Q: How does a small protein grip a surface where greasy side chains sit among charged ones? This site, on a VHS domain-containing protein from Arachis hypogaea, sets tryptophan and isoleucine beside acids and lysines, and the binder is an 81-residue minibinder.

The target sequence is: MNCARRVNQRKGEEKKNTMASSSSSATVAVEKATSDLLMGPDWTMNIEICDSINSNHWQPKDVVKAVKKRIQHKSTKVQLLALTLLETMVKNCGDQVHFQIAERNILDEMIKIVRKKAHMQVRDKILILLDSWQEAFGGPGGKYPQYYWAYEELKMALIYVRPTAKGTFN

The starting binder is: MPKFREIVEYIEELEKQGLSEEEISQRVRERLKELGITRKEAVKHLNSDEDVQKVMELYSDDPGDAESQAAGIALFLRLFE

Computed backbone of the complex, before any changes:
């Protein structure tokens, strides 16, 4: 009776530790690659994250979720590094990353950031990324029309919330 | 990487000859193999090596400044395919 309980508890702990360790290692890597202690993008770490996705060492959903959390960070530097990491993933990983982005959770967050008057550099980076993605992947006959719809929503958000103090609307 | 300076000079010479980007890429792929430069080795130097960064900049196709680096890296790493 006691041996059966210990075996069952060990199996549960090993499964939980394995899942937590795998998801935790992706989160830690993304946090390191987007640290506000960095002088600029760490391209080696960014590519190593992409390679971990492409080798099936990490699940794309776990990495994209971790990146979304860094895009939500209060630091403009962390946000910009996270957007650069996401751009790197789009350019170096195939459909498995596009599929996770097209599920809208991270696209909705990017639009939300624009709506709440985020720093101009963050808004301009988001605009550049969605413009590039909708053109490359979301146009007529494109596999990911979600990029087109998100880009149209982003343009509407910029029209209604873009500050006139910048002078671009004079 | 001293070997990568040779790649920079090779690309500059091929551009003077008026070769297309496709032809340059094919010859650079072969030259990388001849020099024994691996993708894994190049990835380790993306942040710090001036010659690696020069090759990445030559493959940048974005008119923006720093924003083209992700695109340039993606094109650069395809040289090792």
């Amino acid at each position: 009776m006691n041996c059966a309980r210990r075996v069952n508890q060990r199996k549960g702990e090993e499964k939980k530790n394995t899942m937590a360790s795998s998801s935790s290692s992706a989160t830690v890597a993304v946090e390191k690659a987007t640290s506000d202690l960095l002088m600029g993008p760490d391209w080696t770490m960014n590519i190593e994250i992409c390679d971990s996705i492409n080798s099936n060492h990490w699940q794309p959903k776990d990495v994209v979720k971790a990146v979304k959390k860094r895009i939500q960070h209060k630091s403009t530097k962390v946000q910009l590094l996270a957007l650069t990491l996401l751009e790197t993933m789009v350019k170096n990983c195939g459909d498995q990353v596009h599929f996770q982005i097209a599920e809208r959770n991270i696209l909705d967050e990017m639009i939300k950031i624009v709506r709440k008057k985020a720093h101009m550099q963050v808004r301009d980076k988001i605009l550049i990324l969605l413009d590039s993605w909708q053109e490359a992947f979301g146009g007529p006959g494109g596999k990911y029309p979600q990029y087109y719809w998100a880009y149209e929503e982003l343009k509407m958000a910029l029209i209604y919330v873009r500050p006139t103090a910048k002078g671009t609307f004079n | 990487m001293p070997k990568f300076r040779e790649i920079v000079e090779y690309i500059e010479e091929l551009e003077k000859q008026g070769l297309s980007e496709e032809e340059i890429s094919q010859r650079v792929r072969e030259r990388l193999k001849e020099l024994g430069i691996t993708r894994k080795e190049a990835v380790k130097h993306l942040n710090s090596d001036e010659d690696v960064q020069k090759v990445m900049e030559l493959y940048s196709d974005d008119p923006g400044d720093a924003e083209s680096q992700a695109a340039g890296i993606a094109l650069f790493l395809r040289l090792f395919e």

A: It has to cover the nonpolar groups while giving partners to the polar ones it shields from water. All structures and binding changes here are a computational model's predictions, not observations. Each round makes one mutation in the parent, the best design so far.

Q: What happens with S to N at position 25?

A: It is expected to enhance affinity, and the variant becomes the parent. Neither side chain, in helix 2, makes steady contact with the target. Elsewhere, binder N47 trades its hydrogen bond to target D42 for bonds to the backbone of P41 and T44 and packs against W43, while binder A70 leaves target E87. The contacts do not show how position 25 would cause this.

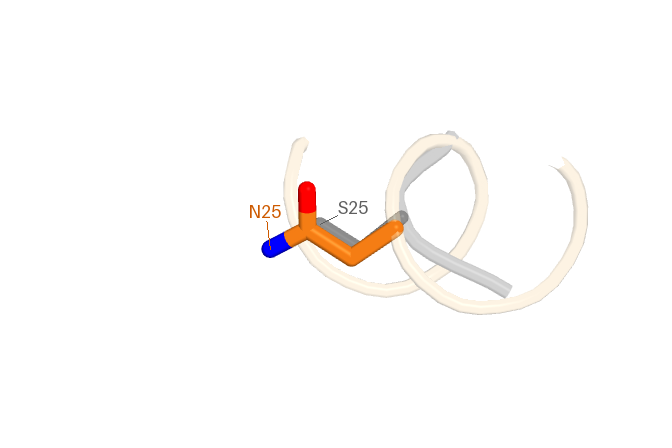
S to N at position 25, with the old side chain gray and the new one orange; target residues, blue in these close-ups, are too distant to appear. Dashes in these pictures mark polar contacts in a single prediction; the text counts only contacts that most of the models share.

Q: And L to S at position 46?

A: This scores far below the parent. The loop leucine lies against target W43, T44 and I47, and with serine the model finds no reliable binding arrangement. A small hydroxyl group is probably a poor cover for this largely nonpolar patch.

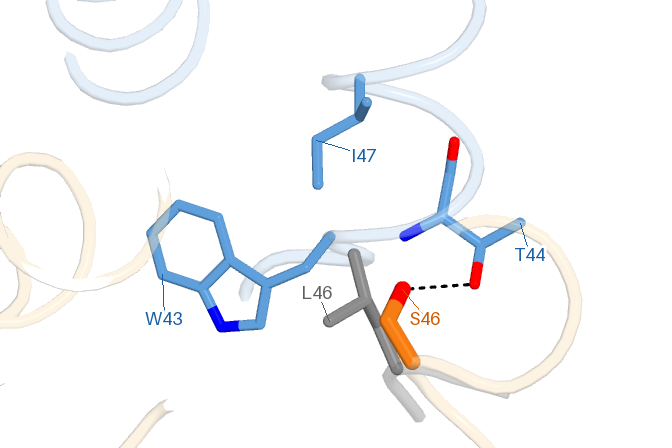
L to S at position 46, with target W43, T44 and I47.

Q: How does A to E at position 66 fare?

A: It scores about level with the parent and is not kept. The helix 5 alanine touches target W43, whereas glutamate rests against P41 and hydrogen-bonds to T84. The gains and losses may cancel.

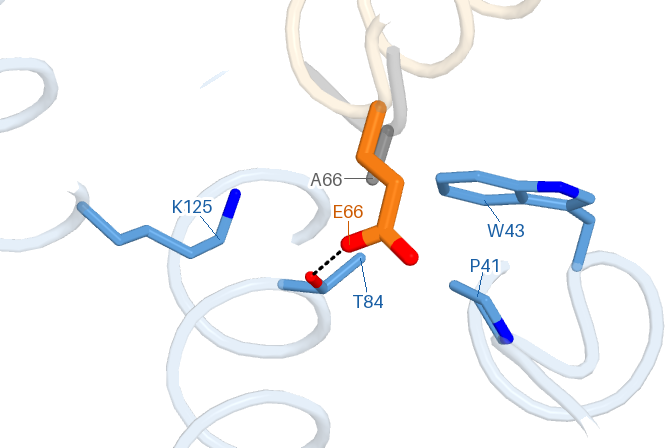
A to E at position 66, with target P41, W43, T84 and K125.

Q: What about N to S at position 47?

A: Affinity is expected to fall. The loop asparagine hydrogen-bonds to the backbone of target P41, W43 and T44 and packs against D42 and W43. Serine keeps the bonds to W43 and T44 and adds one to D42, but loses the P41 bond and the packing. It seems too short to replace the amide fully.

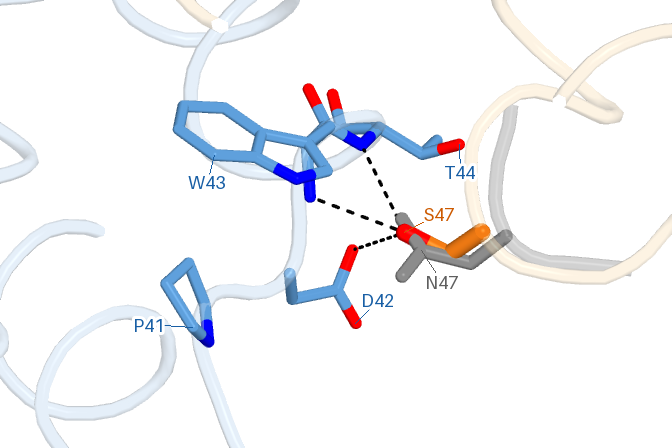
N to S at position 47, with target P41, D42, W43 and T44.

Q: What does E to Q at position 67 do?

A: It is expected to leave affinity about unchanged, so the parent stays. The helix 5 glutamate sits against target E87, putting like charges close together. Glutamine keeps the packing without the charge, but removing that repulsion is apparently not enough.

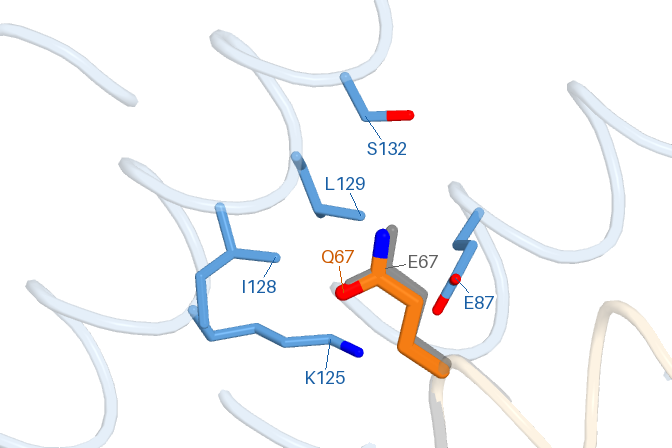
E to Q at position 67, with target E87, K125, I128, L129 and S132.

Q: And R to F at position 39?

A: That is expected to reduce affinity sharply. The helix 3 arginine forms a salt bridge with target D51, and the phenylalanine variant has no dependable modelled complex. A nonpolar ring cannot pair with a carboxylate, which may explain the loss.

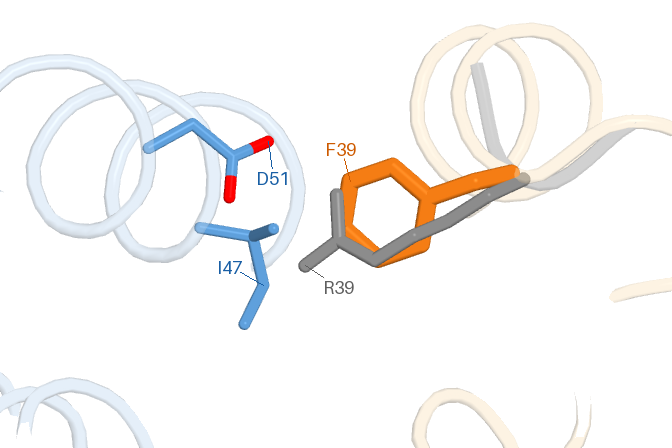
R to F at position 39, overlaid on the parent's pose, with target I47 and D51.

Q: How does V to A at position 43 compare?

A: It scores far below the parent. This helix 3 valine packs against target I47, and its backbone hydrogen-bonds to T44. With alanine, the binder's placement becomes uncertain. Since alanine has the same backbone, the missing methyl groups are the likely cause.

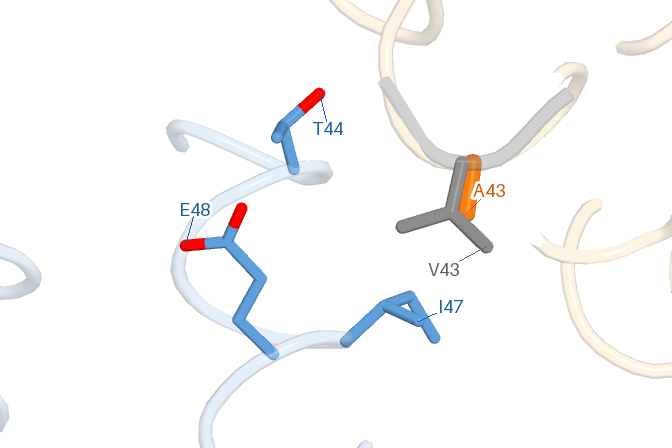
V to A at position 43, with target T44, I47 and E48.

Q: What about A to V at position 71?

A: The variant scores below the parent. Both side chains, in helix 5, touch target K91. Meanwhile binder A70 regains target E87, and binder A66 loses target W43. A branched side chain may sit less comfortably in this helix, though the contacts give no clear reason.

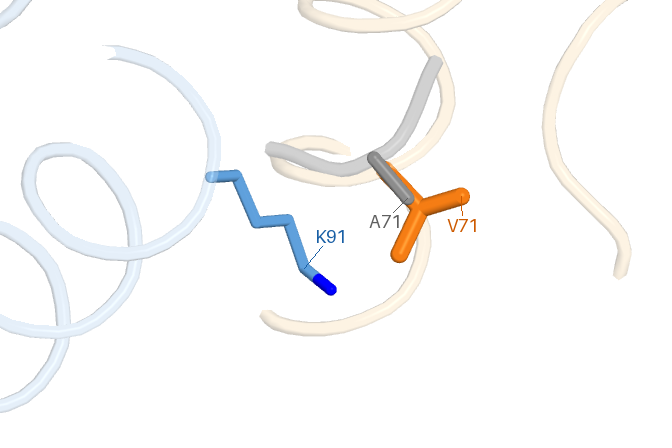
A to V at position 71, with target K91.

Q: What comes of R to Y at position 39?

A: A large reduction in affinity is expected. The salt bridge to target D51 is gone, and no convincing complex emerges. Tyrosine can donate a hydrogen bond but, like phenylalanine, lacks the positive charge that this position seems to need.

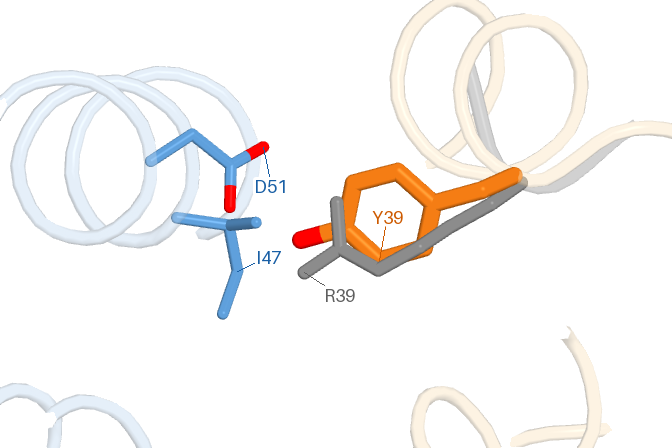
R to Y at position 39, overlaid on the parent's pose, with target I47 and D51.

Q: And N to I at position 47?

A: It scores far below the parent, and the model cannot place it confidently. Isoleucine's side chain cannot make asparagine's hydrogen bonds to the target backbone at P41, W43 and T44, so it would probably bury those polar groups without partners.

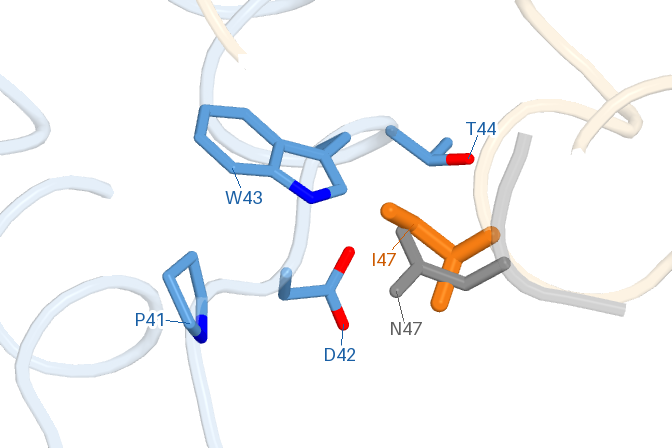
N to I at position 47, overlaid on the parent's pose, with target P41, D42, W43 and T44.

Q: How about N to V at position 47?

A: Valine is expected to reduce affinity greatly, again without a trustworthy pose. It is close to asparagine in size, which suggests that the lost hydrogen bonds to the target backbone matter more than bulk.

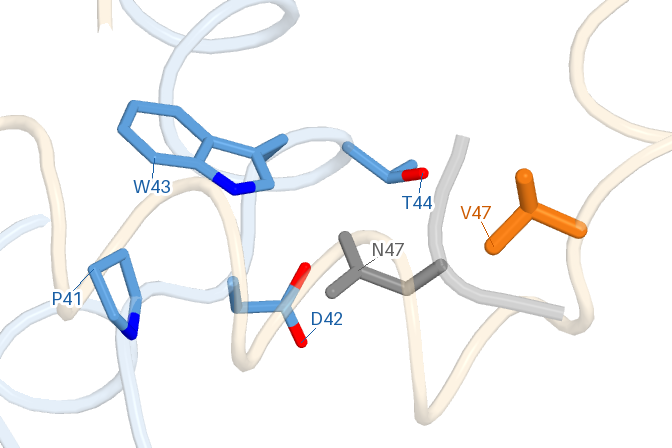
N to V at position 47, overlaid on the parent's pose, with target P41, D42, W43 and T44.

Q: And N to K at position 47?

A: This variant scores far below the parent and has no settled binding mode. Lysine could in principle pair with target D42, but it is long, flexible and unable to accept hydrogen bonds through its side chain. The position appears to need a compact polar group that fits against the target backbone.

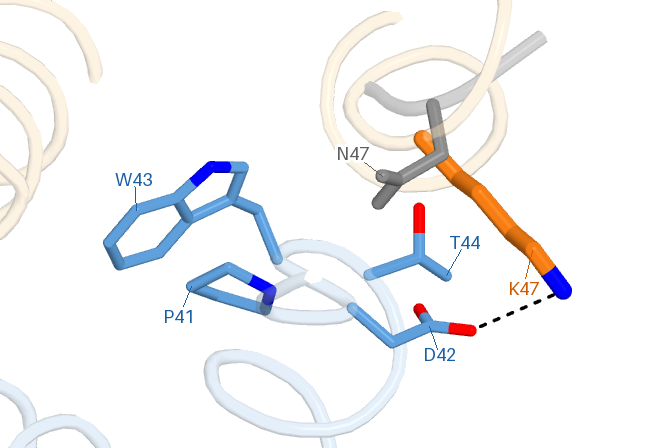
N to K at position 47, with target P41, D42, W43 and T44.

Q: What does I to V at position 73 do?

A: It is expected to enhance affinity, and it joins N25 in the new parent. Valine keeps this helix 5 position's contacts with target W43 and I47. Binder M56, in helix 4, now reaches W43 while binder A66 leaves it, and binder A70 meets target E87. Removing a carbon may let the helices settle more closely around the tryptophan.

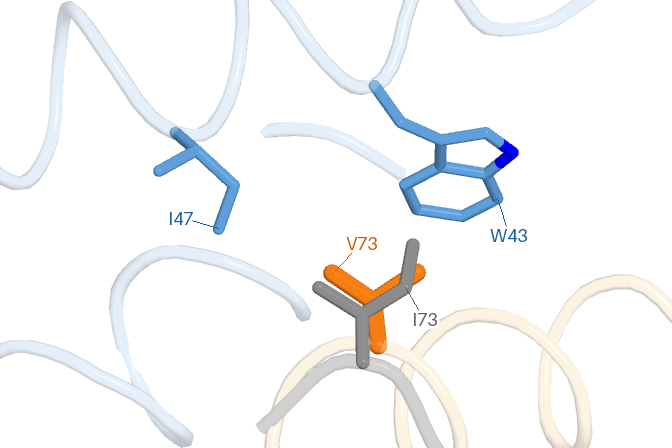
I to V at position 73, with target W43 and I47.

Q: What about R to D at position 78?

A: It scores below the parent. The helix 5 arginine hydrogen-bonds to the backbone of target K91, while aspartate makes no lasting contact. Binder A71 gains packing against K91, but that apparently does not make up for losing a long hydrogen-bond donor.

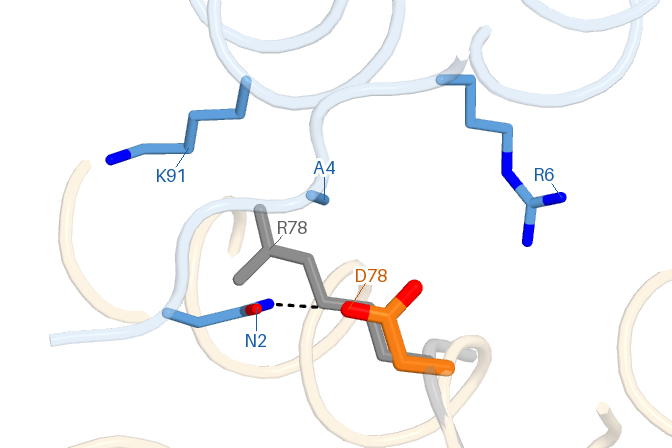
R to D at position 78, with target N2, A4, R6 and K91.

Q: And E to T at position 67?

A: Threonine scores above the parent and is kept. Glutamate packs against target E87 and I128, with its charge close to that of E87. Threonine gives up I128 but stays against E87 and hydrogen-bonds to both E87 and K125. Since glutamine also removes the charge without an expected gain, the benefit plausibly comes from this short hydroxyl side chain's new bonds.

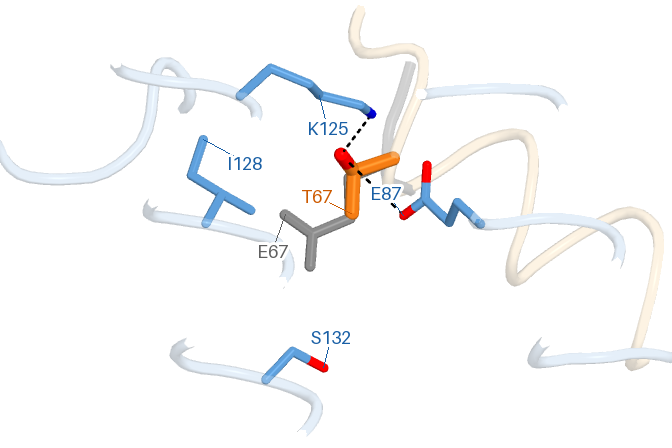
E to T at position 67, with target E87, K125, I128 and S132.

Q: Which design is best overall?

A: The one combining S to N at position 25, I to V at position 73 and E to T at position 67. It scores far above the start, and its interface is predicted with confidence.

Its sequence is: MPKFREIVEYIEELEKQGLSEEEINQRVRERLKELGITRKEAVKHLNSDEDVQKVMELYSDDPGDATSQAAGVALFLRLFE

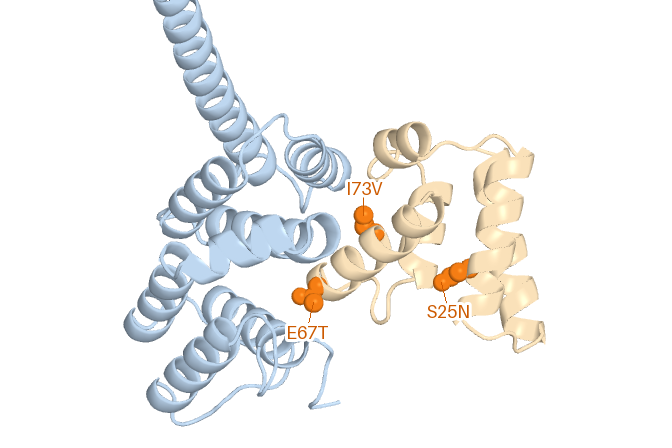
The final complex, with the target pale blue, the binder pale orange and the side chains that differ from the start as orange spheres.

Q: What does this target want from a binder?

A: The predictions favor a fitted nonpolar cover over target W43 and I47, supplied by binder V43, L46, M56, A70, V73 and L77, with Q69 alongside. Size matters by position: valine is favored over alanine at 43 and over isoleucine at 73, and alanine over valine at 71, beside target K91.

Around that cover, they favor specific polar partners: a positive charge at binder position 39 for target D51, an asparagine amide at 47 for the target backbone at P41, W43 and T44, a small hydroxyl at 67 for target E87 and K125, and arginine at 78 for the target backbone at K91. Asparagine at 25 is also favored, for unclear reasons.

They argue against aromatic rings at binder position 39, serine at 46, aspartate at 78 and every tested replacement at 47, especially nonpolar side chains and lysine.